The target is a type II toxin-antitoxin system death-on-curing family toxin from Demequina.

Target sequence: MDSYAGASRSVSVRLAPQHALRANEYLLGRSALLINQHGLESALERPFATFEGVPLHPTLISQAAALLEALCQNHPFDDGNKRTAWMLTLAFLRLNGSPLDAIDNDQAAEFVEGVVEHRYTPDEIAAWLSERSSPTQWR

Starting nanobody, numbered sequentially along the chain: QVQLVESGGGLVQAGDSLRLSCAASGRTSDIKIMGWFRQAPGKERERVASIRTRTGKTDYADSVKGRFTISRDNAKRTLYLQMNTLKPEDTAVYYCAALTLYDETYWGQGTQVTVSS

Predicted structure:
């Protein structure tokens, strides 16, 4: 059911490092200070990771979960990492056609704190995001 | 697999009410959102209303706000669309749809609603 023989599958649109820098700059009101460039690049690539040619994150939602977790863990900026990670996750899902619902800021902050503190498995992160997302076009 | 069957469509006059029903069967536990869509001749299918199963939160197209109400009977696995104050521009085939936690979409066969002036 995850394969579609005879038709091309849409590839998720990647976020570039400049999207992360702009998000951090917006949130802090100053130029972003990137203290771990490799960590940022690795996190942005995480959704598309493969093992022996097989995607580790086969769905858009699992890709978004991997992105959020990696940005929280890698801590690429001097400040604002949790809010930047959240903003990028929202942007990733919107860019790929499955935006999140409007979410109470306190609820979002509590969730991201839980991700940072390893309170959720990857599947639990994905489920949380899925429950609060919907595609702009229902296919 | 999820099956959706609509009923309740018909021919009515402007100002009348209709209630559409959608019976859901099969593997329904993973459904996160249910909705009603419509497609008029020569137009693209558009969302009319949706309801999120976990929270009951609803969303409506601007053209139907205040006139249409989406609701769900959890015990009967049935989705409803109460359509009041119908207008000729509401004429369309109405489709029930369900969206799973995995972003899989299931559609019903559609039911015709025709509103004459």
């Amino acid at each position: 059911m995850d394969s579609y023989a005879g038709a091309s599958r849409s590839v998720s649109v990647r976020l570039a490092p400049q999207h992360a820098l702009r998000a951090n700059e917006y949130l802090l009101g100053r130029s972003a200070l990137l203290i771990n460039q490799h960590g940022l690049e690795s996190a942005l690539e995480r959704p598309f990771a493969t093992f022996e040619g097989v995607p580790l994150h086969p769905t858009l939602i699992s890709q978004a979960a991997a992105l959020l977790e990696a940005l929280c863990q890698n801590h690429p900026f001097d400040d604002g990492n949790k809010r930047t990670a959240w903003m990028l996750t929202l942007a990733f899902l919107r860019l790929n056609g499955s935006p999140l619902d409007a979410i109470d800021n306190d609820q979002a902050a509590e969730f991201v704190e839980g991700v940072v503190e390893h309170r959720y498995t990857p599947d639990e992160i994905a489920a949380w995001l899925s429950e609060r997302s919907s595609p702009t076009q229902w296919r | 697999q999820v099956q959706l069957v609509e009923s309740g469509g018909g021919l009515v006059q402007a100002g009348d009410s209709l209630r559409l029903s959608c019976a859901a069967s099969g593997r329904t536990s993973d459904i996160k959102i249910m909705g009603w869509f419509r497609q008029a001749p020569g137009k693209e299918r558009e969302r009319v209303a949706s309801i999120r199963t976990r929270t009951g939160k609803t969303d409506y197209a601007d053209s139907v706000k205040g006139r249409f109400t989406i609701s769900r009977d959890n015990a009967k696995r049935t989705l409803y669309l109460q359509m009041n104050t119908l207008k000729p521009e509401d004429t369309a085939v109405y489709y029930c749809a369900a969206l799973t936690l995995y972003d899989e979409t299931y559609w019903g066969q559609g039911t015709q609603v025709t509103v004459s002036s």

All structures and binding effects here are computational predictions, and none is an experimental measurement.

Problem: The starting nanobody is the first template. What happens when it takes R52D in CDR2 and T105M in CDR3?

Solution: Predicted affinity is much lower. In the template, Arg52 forms a salt bridge with the target's Asp101 and hydrogen-bonds to the backbone of its Glu131 and Ser133, while binder Thr105 rests against target Trp138 and Arg139. The mutant has no reliable modelled pose. Reversing a charge beside acidic residues is a plausible cause, though either mutation could contribute.

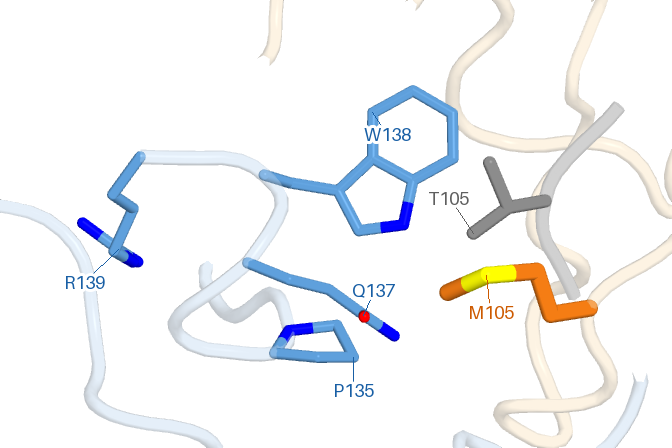
T105M, with the old side chain in gray, the new one in orange and target residues including Trp138 and Arg139 in blue. Throughout, dashed lines are the polar contacts of just the one model drawn; the text counts only contacts that most of the models share.

Problem: How does the template respond to I33L in CDR1, R52V in CDR2 and L99V in CDR3?

Solution: This mutant has far lower predicted affinity. Its Leu33 and Val99 still touch the target's Trp138, but Val52 makes no lasting contact, and the pose shifts. Valine is short and uncharged, so the loss of arginine's polar contacts may matter more than the two conservative swaps.

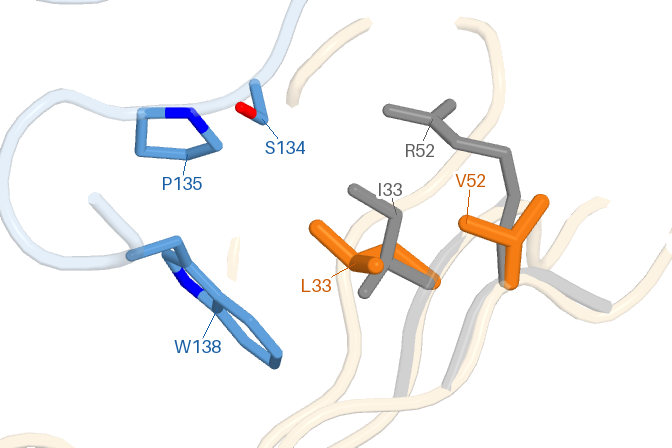
R52V and I33L near target Ser134, Pro135 and Trp138, with the old binder laid onto the new pose.

Problem: What does R52Y do on its own?

Solution: Predicted affinity is much lower, and the mutant cannot be placed confidently on the target. Tyrosine is large and can donate a hydrogen bond, but it cannot form a salt bridge with target Asp101. This single mutation suggests that the template depends on arginine's charge or flexible reach.

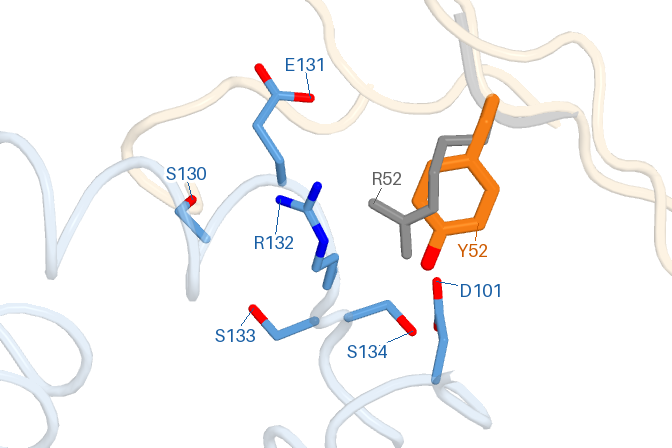
R52Y laid onto the earlier pose, beside target Asp101, Glu131 and Ser133.

Problem: What is the effect of K32N in CDR1?

Solution: The result is far lower predicted affinity. The template's Lys32 hydrogen-bonds to both the backbone and the side chains of target Ser130 and Ser133. Asparagine is also polar, but is probably too short to reach that cluster of oxygens. No dependable pose emerges to confirm this.

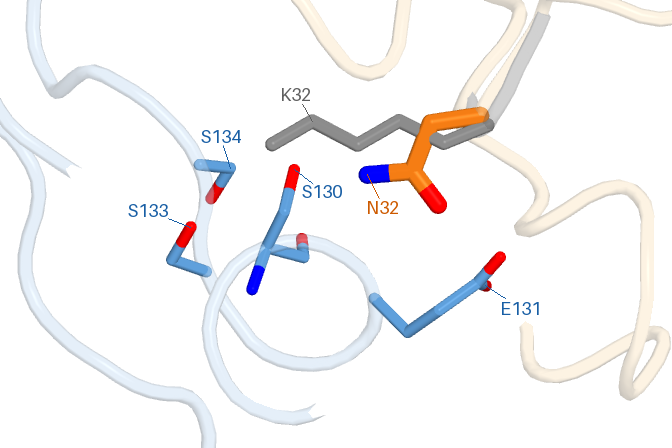
K32N laid onto the earlier pose, near target Ser130 and Ser133.

Problem: How does I33T, at the next CDR1 position, fare?

Solution: Predicted affinity is sharply lower. The binder's Ile33 normally lies against target Trp138, as do Phe37, Ala97 and Leu99. Threonine keeps the branched shape but is smaller and carries a hydroxyl, which probably makes a poorer lining for the tryptophan ring. The mutant's own pose is uncertain.

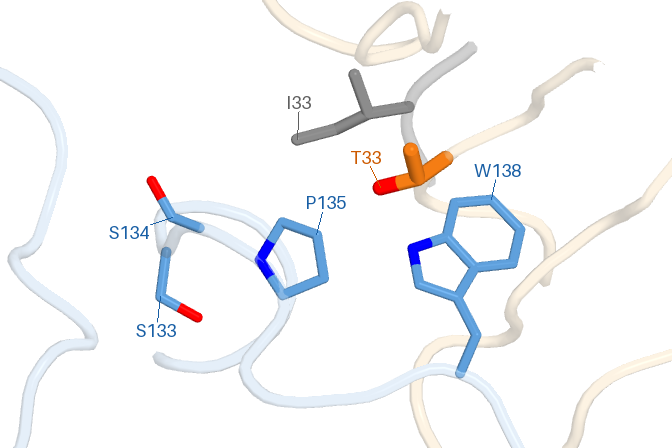
I33T beside target Ser134, Pro135 and Trp138.

Problem: What if binder position 32 becomes hydrophobic, through K32L?

Solution: The mutant's predicted affinity is lower. It adopts a different pose, in which Leu32 leans on the target's Arg94 and Leu95. A leucine side chain cannot donate hydrogen bonds, so losing lysine's hold on the two target serines may be what lets the nanobody move.

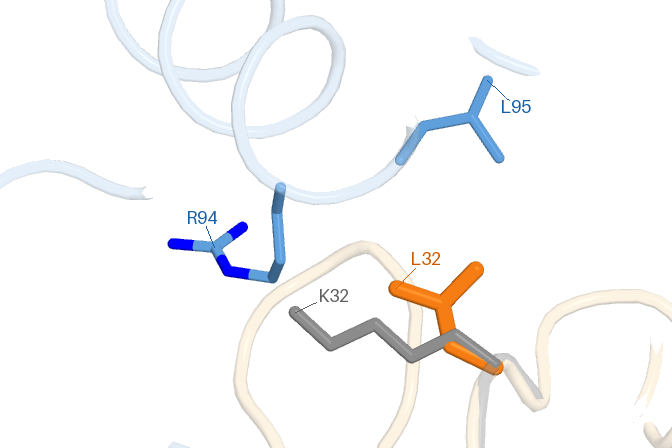
K32L near target Arg94 and Leu95, with the old binder laid onto the new pose.

Problem: What comes of pairing K32S with A97W in CDR3?

Solution: Together they give much lower predicted affinity, with no trustworthy pose. Serine probably falls short of the target oxygens that lysine reaches. The binder's Ala97 already touches target Trp138, so a bulky ring there may crowd it. The two effects cannot be separated.

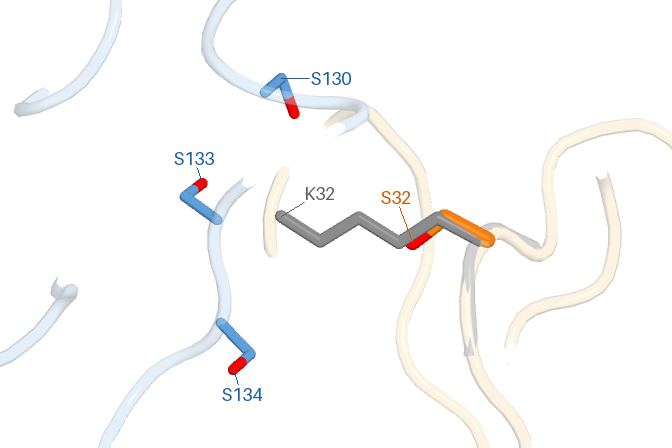
K32S laid onto the earlier pose, with target Ser130, Ser133 and Ser134.

Problem: What do two methionines, I33M in CDR1 and L101M in CDR3, do?

Solution: Predicted affinity is higher, and this mutant becomes the template. Its Met33 keeps the contact with target Trp138 and also reaches Ser134, perhaps because an unbranched chain extends further while staying nonpolar. Met101 retains the backbone hydrogen bond to target Ser130. The gain comes even though binder positions 101 and 105 lose their contacts with target Glu131 and Arg139, respectively.

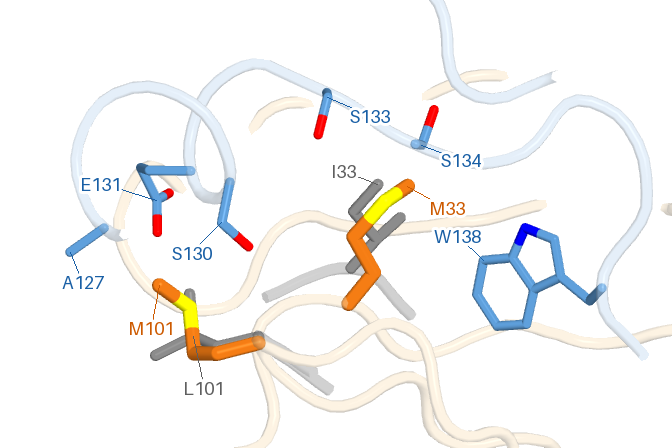
L101M and I33M among target Ser130, Glu131, Ser134 and Trp138.

Problem: How does the new template take T55W in CDR2 with L99G in CDR3?

Solution: Predicted affinity ends up far lower. Trp55 settles against target Glu131, which threonine only grazes. Gly99, however, gives up leucine's packing with target Pro135 and Trp138, keeping just a faint contact with the latter. The resulting gap probably costs more than the new contact returns.

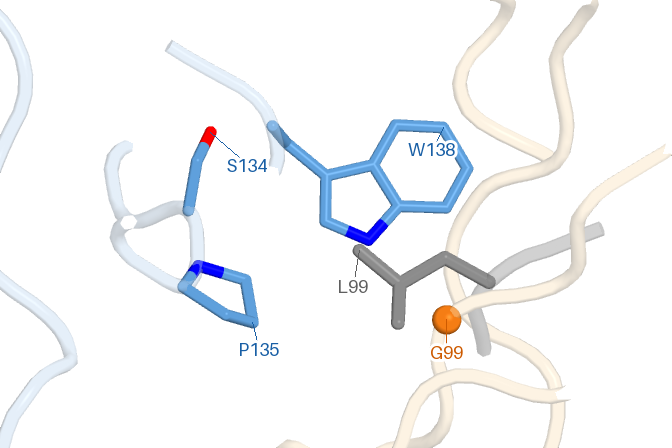
L99G next to target Ser134, Pro135 and Trp138.

Problem: What follows from S50A, which removes a hydroxyl in CDR2?

Solution: The mutant has higher predicted affinity and takes over as the template. Where Ser50 only brushes target Trp138, Ala50 sits against it, and framework Arg47 gains a hydrogen bond to that tryptophan's backbone. A small nonpolar group seems to suit the ring better than a hydroxyl that would have to shed water.

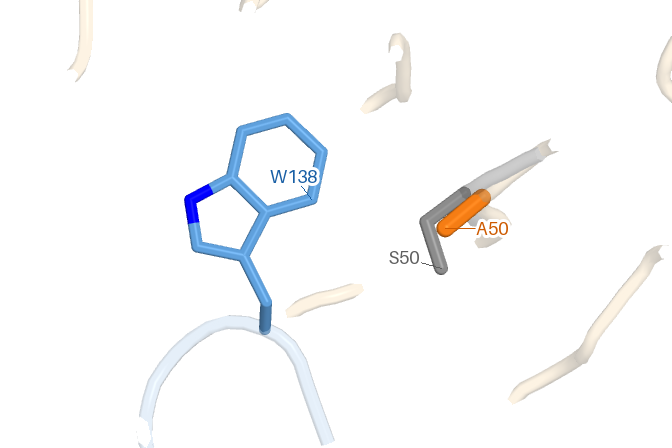
S50A beside target Trp138.

Problem: What happens with G35N in CDR1 and R52D in CDR2?

Solution: Predicted affinity is much lower, and the pose is unresolved. Aspartate would remove an unfavorable approach between binder Arg52 and target Arg139, but it would also replace the salt bridge to target Asp101 with like charges. The binder's Gly35 lies at the edge of target Trp138, where an added side chain may not fit.

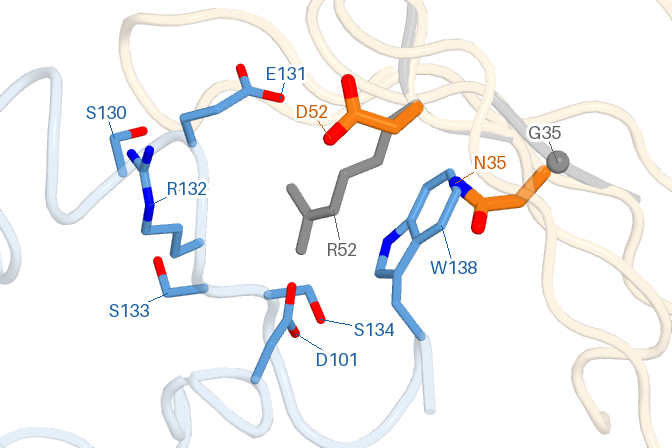
R52D and G35N laid onto the earlier pose, near target Asp101, Glu131 and Trp138.

Problem: How do M33I and A50S combine with D103Y in CDR3?

Solution: The combination has far lower predicted affinity. In a shifted pose, Ile33 no longer reaches target Ser134, and binder Ser50 and Arg47 lose their hold on target Trp138. Tyr103 trades aspartate's hydrogen bond to target Ser98 for packing there and a bond to Ser133. Looser contacts around the tryptophan may explain the drop, although the tyrosine could share the blame.

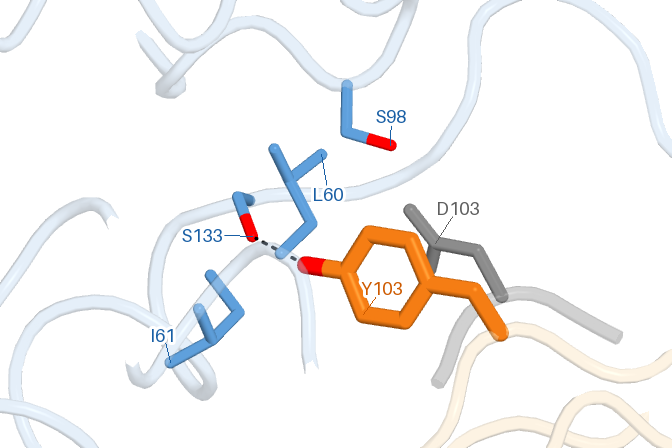
D103Y near target Ile61, Ser98 and Ser133, with the old binder laid onto the new pose.

Problem: What does M101L alone do to the template?

Solution: Predicted affinity is lower. The backbone of Met101 hydrogen-bonds to target Ser130, whereas Leu101 only skims that residue. Leucine makes this bond in the starting design, so the side chain probably acts indirectly, through how the loop sits in this template.

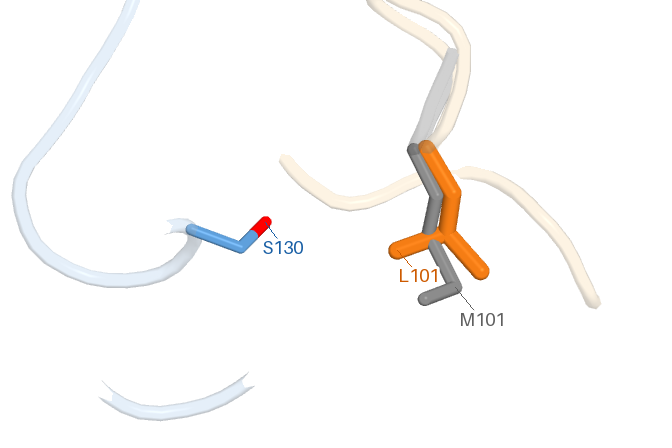
M101L beside target Ser130, with the old binder laid onto the new pose.

Problem: What if M101L comes with Y102G and D103N, its CDR3 neighbors?

Solution: Now predicted affinity is higher, and all three mutations enter the template. The pose shifts, with Leu101 holding the backbone bond to target Ser130. Gly102 exchanges tyrosine's contact with target Thr59 for a backbone-to-backbone hydrogen bond with Ile61. Asn103 bonds to target Ser98 and Ser133 and nestles against Ile61 and Pro135.

Glycine's flexibility and asparagine's ability to both donate and accept hydrogen bonds may help the loop fit, though neither is tested alone. Some contacts disappear, including binder Met33's with target Ser134 and binder Arg52's salt bridge.

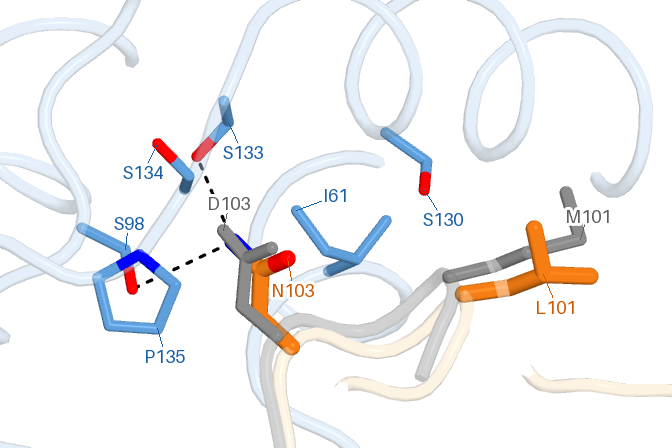
D103N and M101L near target Ile61, Ser98, Ser130 and Ser133, with the old binder laid onto the new pose.

Problem: How does this template respond to K32Y in CDR1 and N103L in CDR3?

Solution: The pair leaves predicted affinity much lower. Tyr32 touches target Ser130, and Leu103 meets target Leu60 and Pro135, but neither keeps the hydrogen bonds of the residue it replaces. The pose shifts, and binder Leu101 loses its backbone bond too. Packing appears to be a poor substitute for polar contacts with these serines.

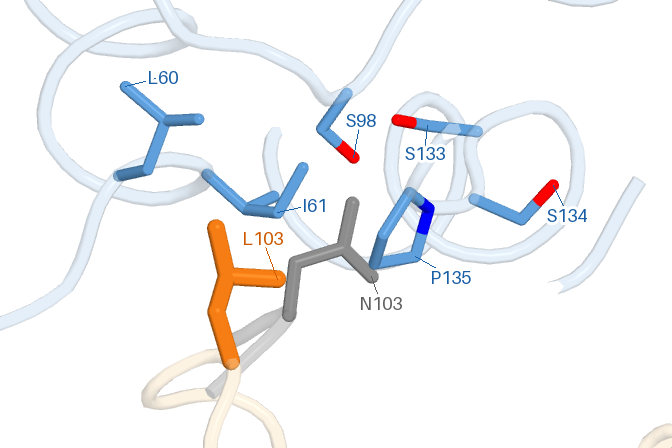
N103L among target Leu60, Ile61, Ser98, Ser133 and Pro135.

Problem: What is the effect of E104W in CDR3?

Solution: Predicted affinity is far lower. The template's Glu104 forms a salt bridge with target Arg9, which neutral tryptophan cannot replace. The lost charge and the added bulk are both plausible causes, but the mutant's placement is too uncertain to tell them apart.

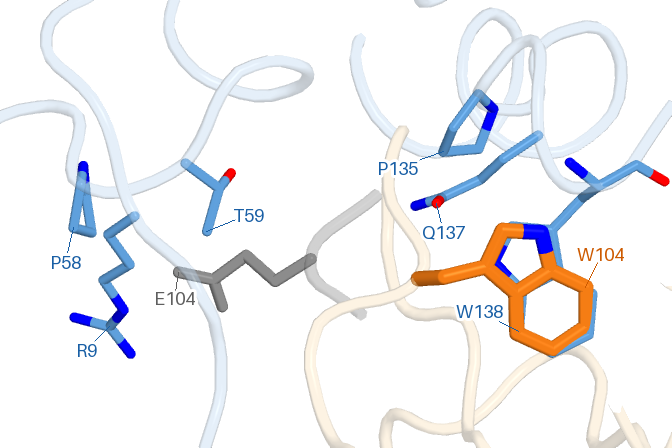
E104W laid onto the earlier pose, near target Arg9, Pro58 and Pro135.

The best design carries I33M, S50A, Y102G and D103N, with position 101 back at its original leucine. Its modelled interface is confident, and its predicted affinity is much higher than the starting nanobody's.

Final sequence: QVQLVESGGGLVQAGDSLRLSCAASGRTSDIKMMGWFRQAPGKERERVAAIRTRTGKTDYADSVKGRFTISRDNAKRTLYLQMNTLKPEDTAVYYCAALTLGNETYWGQGTQVTVSS

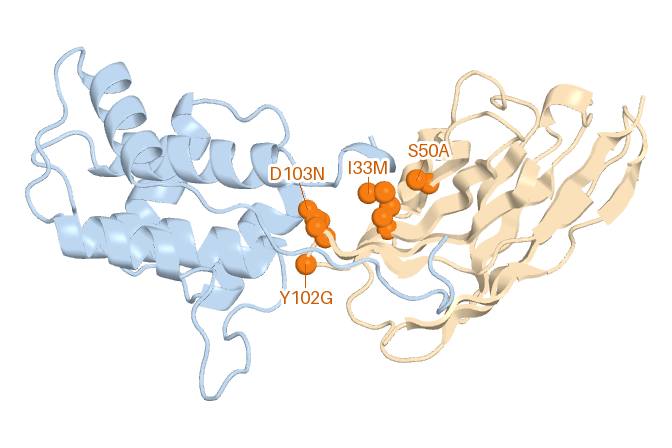
The final complex, with the target in pale blue, the binder in pale orange and side chains that differ from the start as orange spheres.

The predictions favor a binder that surrounds the target's Trp138 with a snug, mostly nonpolar pocket. Binder Met33, Phe37 and Leu99 supply the larger surfaces, Ala50 and Ala97 the small ones, and Arg47 and Thr105 add hydrogen bonds.

Beyond that pocket, they favor polar partners: a long lysine at 32 for target Ser130 and Ser133, and glutamate at 104 for target Arg9. Glycine at 102 and asparagine at 103 do well together, bonding to the target's Ile61 backbone and to Ser98 and Ser133. Position 101 can be leucine or methionine, depending on which lets its backbone reach target Ser130. Arginine remains the safest choice at 52, since every mutant replacing it has much lower predicted affinity, although its salt bridge is absent from the final model.

The predictions argue against making the tryptophan pocket more polar and, less directly, against hollowing it out or crowding it. They also disfavor shortening binder Lys32 or putting hydrophobic side chains at 32, 103 or 104, where the target offers hydrogen bonds and charge.